# Substitutions in an antibody Fv against an Emticicia monooxygenase

Our target was the antibiotic biosynthesis monooxygenase from Emticicia.

Target sequence: MKIFLLLTGLLCFQQLAFSQNKVLEIVTIEIKEGTNKDFEDAITKAKAVISKAKGFISYEAKHCIEQENKYVFLIYWESVEAHMKGFRESDLYKEYRSFLAPFFKTPPVVQHFN

Starting Fv, with its heavy and light chains each numbered sequentially: VH: QVQLLESGAELARPGASVKLSCKASGYTFTRYAMQWVRQRPGQGLEWIGAIFLNIGRTRYSQKFKGKATLTADTSSSTASMQLSSLASEDSAVYYCAREGSGLDYWGQGTSVTVSS VL: DIQMTQSPSSLSASLGGKVTITCKANQDIYDELAWYQHKPGKGPRLLIYYASKLESGISSRFSGSGSGRDYSFSISNLEPEDAATYYCLQYAVLPYTFGGGTKLEIK

Folding the sequences together gives this model.
């Protein structure tokens, strides 16, 4: 009974904390034609950089099935401020951006969801 | 302190080539892109191109493809731009600038004068 | 390529006054915009990045605002050393592009 109450309490606390603080950043990216493989390699290196940021939670990159040169990043942060102030104003962001910026065909679209 | 020290003024004949250098100090050279910008007399700033050292890539403004060639020597923390087939319209001040959030640190500029 | 239209091309203002300069992009640049001060014989100096963020060591008399395509830059309490040419730069996508510049004279 104590073990089950502790597990359910821990899961409930995690869900409550997650729902109160977690923010989803969606980045929509169009890349230069013919650069997909190199961009995907750059994503792997860029992910290693952003994962060091304070308040970073997780990162996924998805390739659009219908549009060959379109990607989305799904990035979870503890808050909008962790992304927009903490990360965006850091030297980590400068390094992260330098892996990806050579591939952009259009300005990336950045939006936050809760 | 981040510093970018550019090479000295160049005087060249039409049709010649010059190589401008930009020595970086005060940061990890390979972690930041190096950008090149020019200003012709009485004109605004023009972006030339960039070298992304961390992925080994260069990008050029369409106007400067075939005119400018960007290289870097990581052992000396030096970025270079070669300008080829010089003409009078290539007379300008040329800047190197580090990319951070925007172009955050700039060299002092190198004057190139092309005269017959 | 993204075009940046900067206005005005020149202006004259009095000590202690305030000036505002604008840049308009021909497409959304999502706040990836910087403002520079350029004086003869020196490299440009970064003042504002990400549309509104003050660079470290830059006076709070400089400010930036805007979003989407429309951006503004202001200098309050003008000082003699503010006489310079000012440029915006979009750095959202390569090739990066500058506005045409604004020459500020202090009377």

Every structure and outcome here came from computed predictions, and none was measured.

## Light p.Lys53Asn

We began with light p.Lys53Asn, which on this prediction would make binding far weaker. In the baseline, our best design at any given point, this CDR-L2 lysine lay against target Glu89 and formed a salt bridge with it. The mutant could not be placed reliably on the target. Asparagine is shorter and uncharged, so losing that charge pair was a plausible cause.

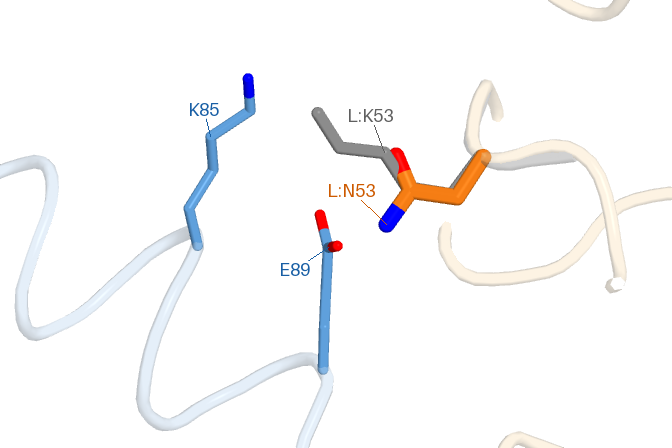
Light p.Lys53Asn laid onto the baseline pose, with the old side chain gray, the new one orange, and target Lys85 and Glu89 blue. Throughout, dashed lines are the polar contacts of just the one model drawn; the text counts only contacts that most of the models share.

## Light p.Tyr30Phe

As a mutant of the baseline, light p.Tyr30Phe was predicted to be about as effective a binder. Both rings rested on target Pro107 and Val109 from CDR-L1, suggesting that the hydroxyl added little against this nonpolar patch. The baseline kept its tyrosine.

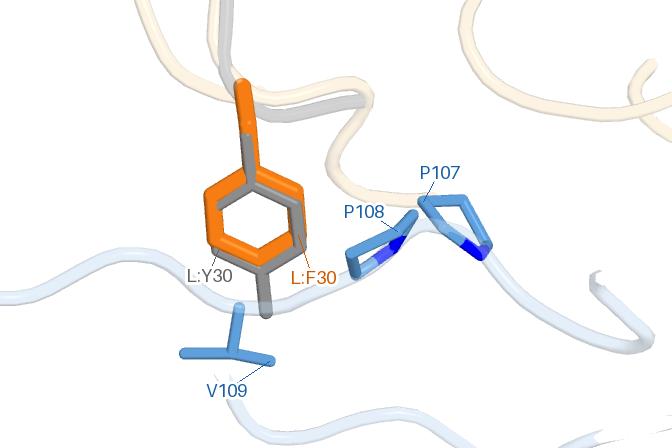
Light p.Tyr30Phe beside target Pro107, Pro108 and Val109.

## Heavy p.Phe52Met

With heavy p.Phe52Met, the modelled binder performed much like the baseline. The CDR-H2 phenylalanine had covered target Ser98 and Pro102, and methionine kept only the proline contact. Elsewhere, light Leu94 gained contacts with target Lys32 and Pro102, while some heavy-chain packing disappeared. A flexible hydrophobic side chain apparently sufficed, but it was not carried forward.

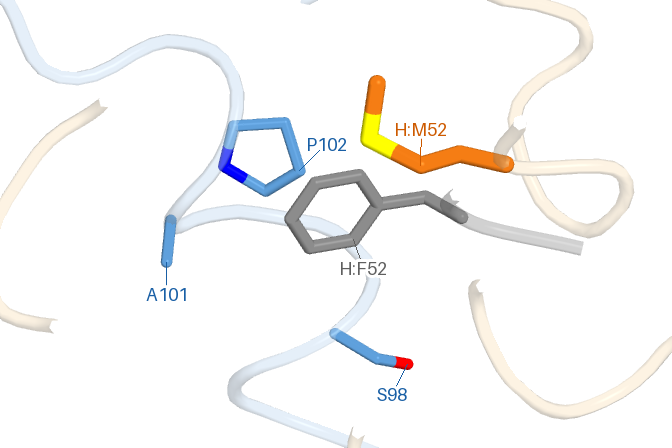
Heavy p.Phe52Met with target Ser98, Ala101 and Pro102.

## Heavy p.Glu99Gln

After heavy p.Glu99Gln, the binder was expected to lose affinity relative to the baseline. This CDR-H3 glutamate had formed a salt bridge with target Arg97, which glutamine only grazed. That arginine also lost a hydrogen bond to light Tyr96 and gained one to the backbone of light Ala92. Glutamine preserves size while removing charge, so the charge was probably what mattered.

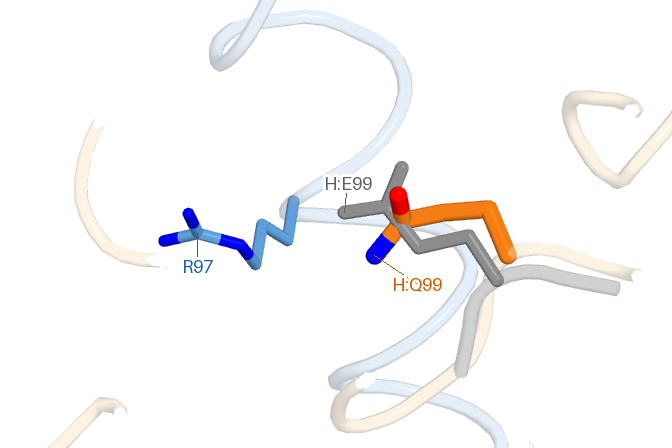
Heavy p.Glu99Gln beside target Arg97.

## Heavy p.Asn54Asp

The computed effect of heavy p.Asn54Asp on affinity was strongly detrimental. In CDR-H2, aspartate retained the hydrogen bond to target Ser98 and the contact with target Phe99, and added a backbone hydrogen bond to target Lys45. However, neither it nor heavy Phe52 packed against the serine any longer, and heavy Ile55 lost target Phe99. Perhaps a charge was poorly tolerated beside this hydrophobic patch.

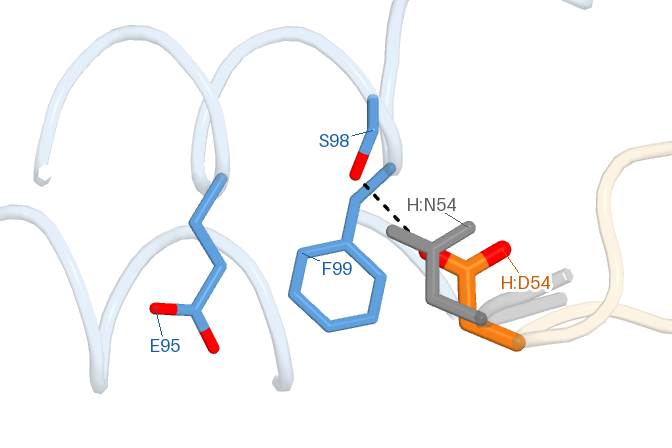
Heavy p.Asn54Asp with target Glu95, Ser98 and Phe99.

## Heavy p.Asp104Thr

Heavy p.Asp104Thr gave a large predicted loss of affinity. The CDR-H3 aspartate had made a salt bridge with target Lys94, and with threonine no dependable complex emerged. Heavy Arg98 also sat close to that lysine, so removing the acid may have left two positive charges facing each other with nothing to offset them.

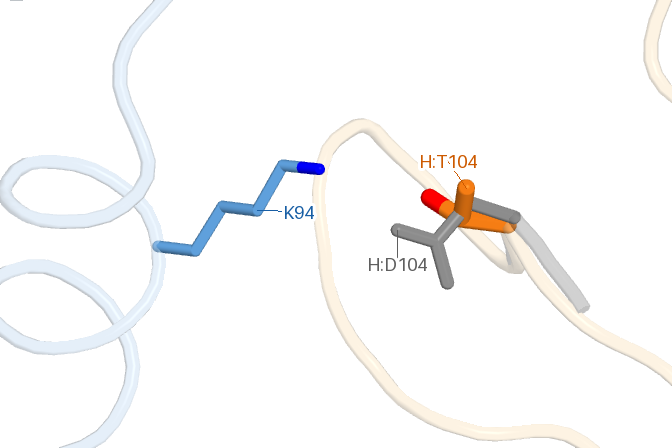
Heavy p.Asp104Thr overlaid on the baseline pose near target Lys94.

## Heavy p.Glu99Val

Heavy p.Glu99Val, according to the prediction, would make binding much weaker. Valine is short, branched and nonpolar, with no way to replace the glutamate's salt bridge to target Arg97, and the binding arrangement became uncertain. Taken together with glutamine, this suggested that the position needed an acid.

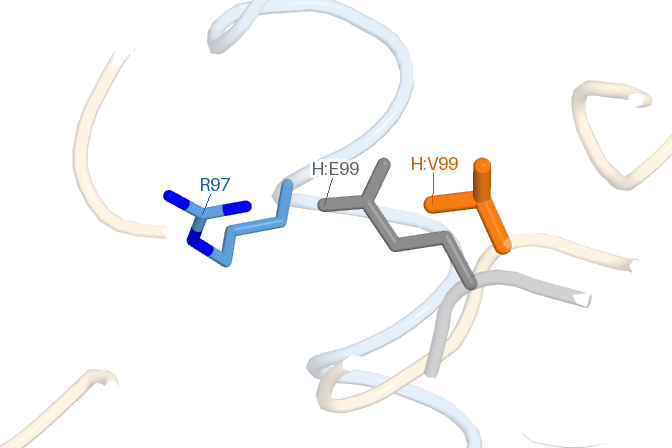
Heavy p.Glu99Val with target Arg97.

## Light p.Leu94Trp

The light p.Leu94Trp mutant was modelled as a far weaker binder than the baseline. Leucine, in CDR-L3, had only brushed target Lys32, Ala101 and Pro102. You might read that as room to grow, but tryptophan yielded no trustworthy pose, perhaps because its double ring was too bulky for the space.

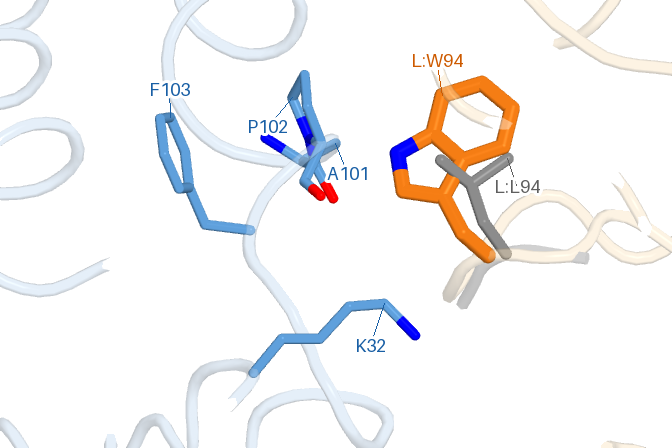
Light p.Leu94Trp with target Lys32, Ala101, Pro102 and Phe103.

## Heavy p.Gly100Arg

With heavy p.Gly100Arg, the binder fell far short of the baseline in the prediction. The CDR-H3 glycine had made only glancing contact with target Lys94, and the mutant found no convincing placement. Arginine could have repelled that lysine, crowded the interface or disturbed a loop shape that depended on glycine; we could not tell which.

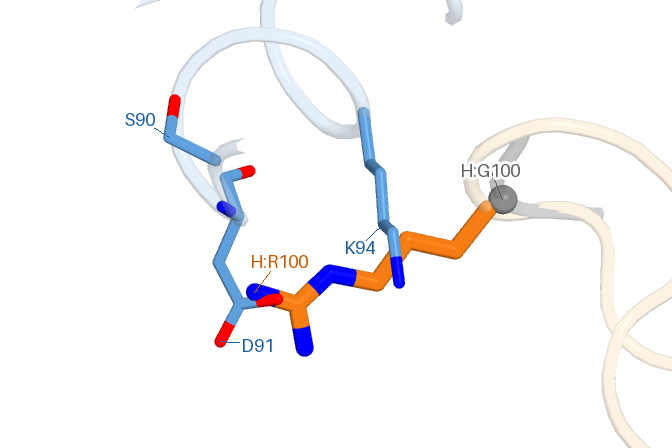
Heavy p.Gly100Arg laid onto the baseline pose near target Ser90, Asp91 and Lys94.

## Heavy p.Ile55Thr

After heavy p.Ile55Thr, predicted affinity dropped steeply. From CDR-H2, isoleucine had nestled against target Phe99, Pro102 and Phe103, whereas the mutant's position on the target was unresolved. Threonine keeps the branching but is smaller and polar, which probably made it a poor partner for those nonpolar rings.

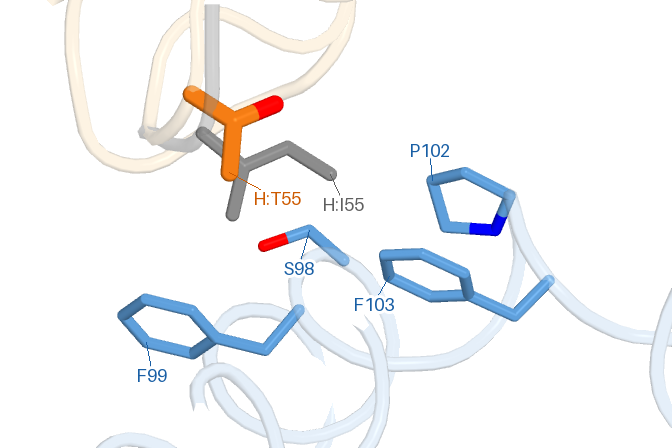
Heavy p.Ile55Thr overlaid on the baseline pose with target Ser98, Phe99, Pro102 and Phe103.

## Light p.Lys53Phe

The expected effect of light p.Lys53Phe on affinity was severely detrimental. Phenylalanine lay against target Arg88 and Glu89, but the lysine's salt bridge to that glutamate was gone, as was some CDR-H2 packing on target Ser98 and Phe99. Both a polar and an aromatic replacement had now fared badly, pointing to the positive charge as the useful feature.

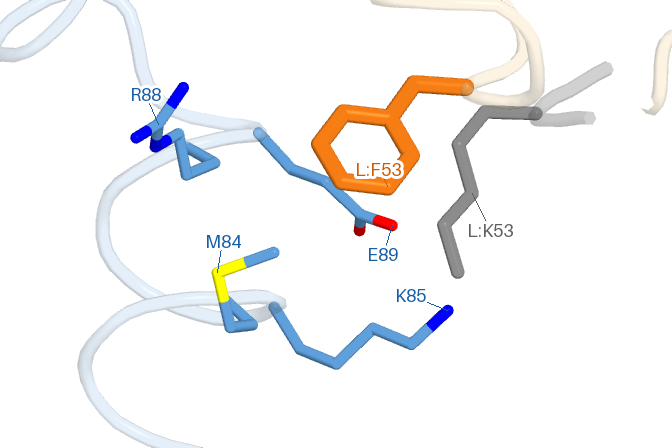
Light p.Lys53Phe with target Met84, Lys85, Arg88 and Glu89.

## Heavy p.Arg31Lys

Heavy p.Arg31Lys gave a predicted gain in affinity. In CDR-H1, lysine preserved both the arginine's positive charge and its contact with target Glu95, while its backbone added a hydrogen bond to target Ser98. The slimmer side chain may have let the loop settle better against the target helix. This mutant became the baseline.

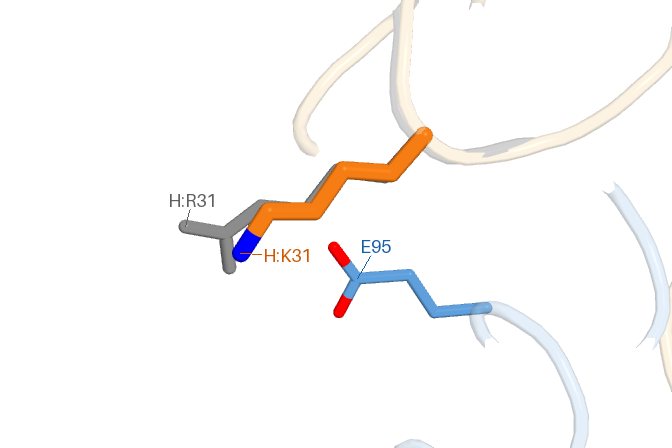
Heavy p.Arg31Lys beside target Glu95.

## Light p.Ala92Leu

On this prediction, light p.Ala92Leu would make binding far weaker than in the new baseline. Both CDR-L3 residues touched target Pro107, and the light chain even gained contacts. But heavy Lys31 lost target Glu95 and Ser98, and heavy Tyr32 lost target Lys94. Extra bulk on the light side may have tilted CDR-H1 away.

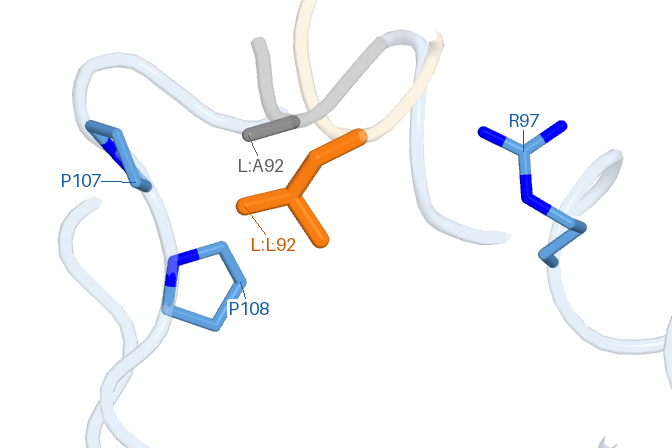
Light p.Ala92Leu with target Arg97, Pro107 and Pro108.

## Heavy p.Phe52Tyr

As a mutant of the baseline, heavy p.Phe52Tyr was predicted to be a stronger binder. Tyrosine covered target Ser98 and Pro102 just as phenylalanine had. Among the changes elsewhere, light Lys53 gained a hydrogen bond to the backbone of target Met84, while light Ile2 left target Pro107. The new hydroxyl had no evident partner, so the local contacts did not explain the gain. The substitution joined heavy Lys31 in the baseline.

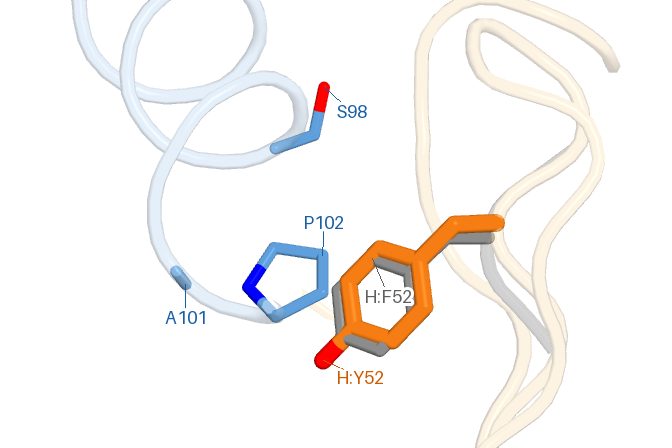
Heavy p.Phe52Tyr with target Ser98, Ala101 and Pro102.

## Heavy p.Lys31His

With heavy p.Lys31His, the modelled binder underperformed the baseline. Histidine kept the contact with target Glu95 and the backbone hydrogen bond to target Ser98, so that bond alone was evidently not enough. Being mostly neutral, histidine may have suited the glutamate less well, though distant contacts shifted too, with light Lys53 losing its bond to target Met84.

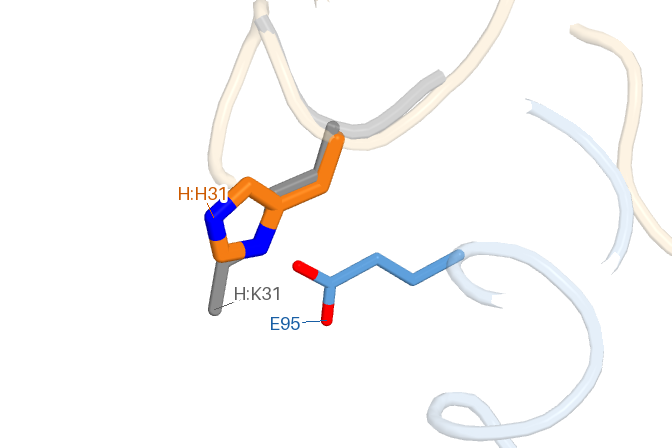
Heavy p.Lys31His beside target Glu95.

## Heavy p.Arg59Lys

After heavy p.Arg59Lys, the binder was expected to roughly match the baseline in affinity. This CDR-H2 position still leaned on target Pro102 but lost its hydrogen bond to the proline's backbone, while heavy Arg57 picked up target Phe103. Either the bond contributed little or the new contact made up for it. Arginine stayed.

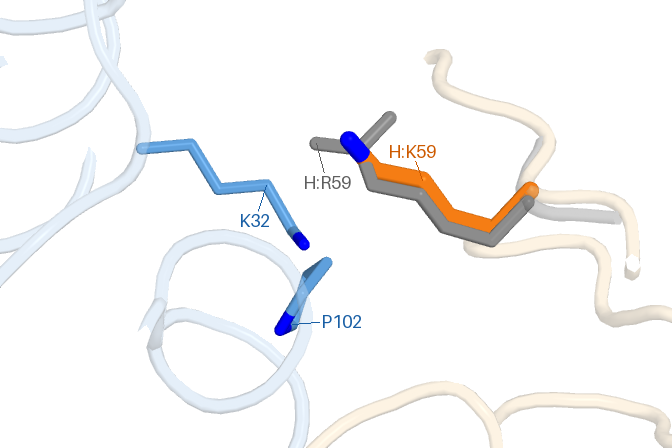
Heavy p.Arg59Lys with target Lys32 and Pro102.

## Heavy p.Ala33Ile

The computed effect of heavy p.Ala33Ile on affinity was very harmful. Alanine in CDR-H1 had scarcely reached target Ser98, and isoleucine pressed against it. Meanwhile, heavy Lys31 and Tyr32 lost their contacts with target Lys94, Glu95 and Ser98. As with light p.Ala92Leu, enlarging an alanine seemed to displace this loop.

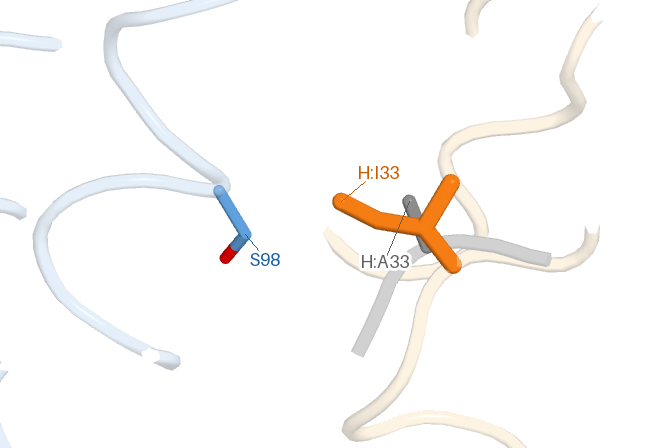
Heavy p.Ala33Ile beside target Ser98.

## Heavy p.Tyr52Ser

Heavy p.Tyr52Ser led to a large predicted loss of affinity. Where tyrosine had covered target Ser98 and Pro102, serine merely skimmed the proline, and heavy Arg59 stopped packing against it too. Since methionine had been tolerated here, the likely requirement was a large side chain with nonpolar surface, aromatic or otherwise.

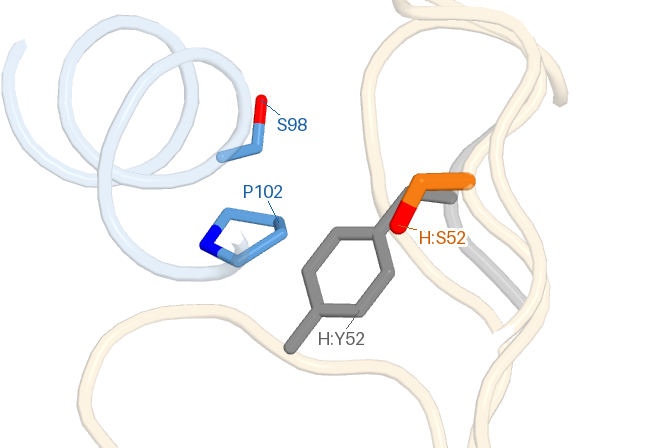
Heavy p.Tyr52Ser with target Ser98 and Pro102.

## Heavy p.Arg31Lys with heavy p.Phe52Tyr

The best design overall carried just these two substitutions. It was predicted to bind far better than the starting Fv, and its interface was modelled with confidence.

Final sequence: VH: QVQLLESGAELARPGASVKLSCKASGYTFTKYAMQWVRQRPGQGLEWIGAIYLNIGRTRYSQKFKGKATLTADTSSSTASMQLSSLASEDSAVYYCAREGSGLDYWGQGTSVTVSS VL: DIQMTQSPSSLSASLGGKVTITCKANQDIYDELAWYQHKPGKGPRLLIYYASKLESGISSRFSGSGSGRDYSFSISNLEPEDAATYYCLQYAVLPYTFGGGTKLEIK

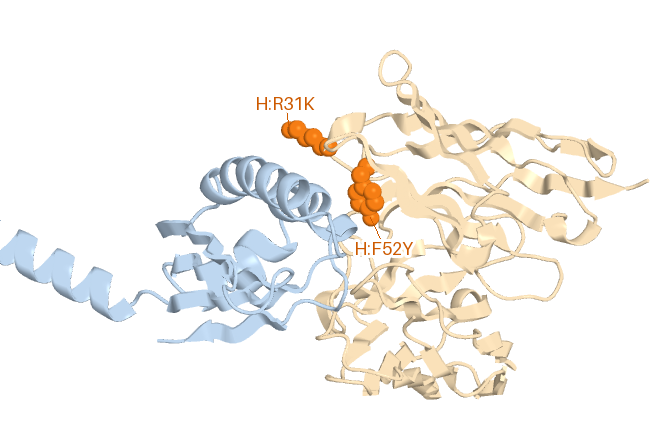
The whole final complex, with the target pale blue, the binder pale orange, and heavy Lys31 and Tyr52 as orange spheres.

So what did this target want from a binder? First, the predictions favored complementary charges along its helical surface: heavy Glu99 for target Arg97, heavy Asp104 for target Lys94, and light Lys53 for target Glu89. Salt bridges also joined light Glu32 to target Arg88 and heavy Arg57 to target Asp38, though neither position was substituted. At heavy position 31, beside target Glu95, lysine did better than arginine or histidine.

Second, they favored nonpolar cover around target Phe99, Pro102 and Phe103, with isoleucine at heavy 55, a large residue at heavy 52, preferably tyrosine, and neutral asparagine alongside at heavy 54. Light 30 and heavy 59 tolerated conservative substitutions.

Finally, the predictions argued against neutralizing the tested salt bridges, placing an acid at heavy 54, putting small polar residues at heavy 52 or 55, and adding bulk at heavy Ala33, heavy Gly100, light Ala92 or light Leu94. On this target, a light touch was no sign of room for a larger side chain.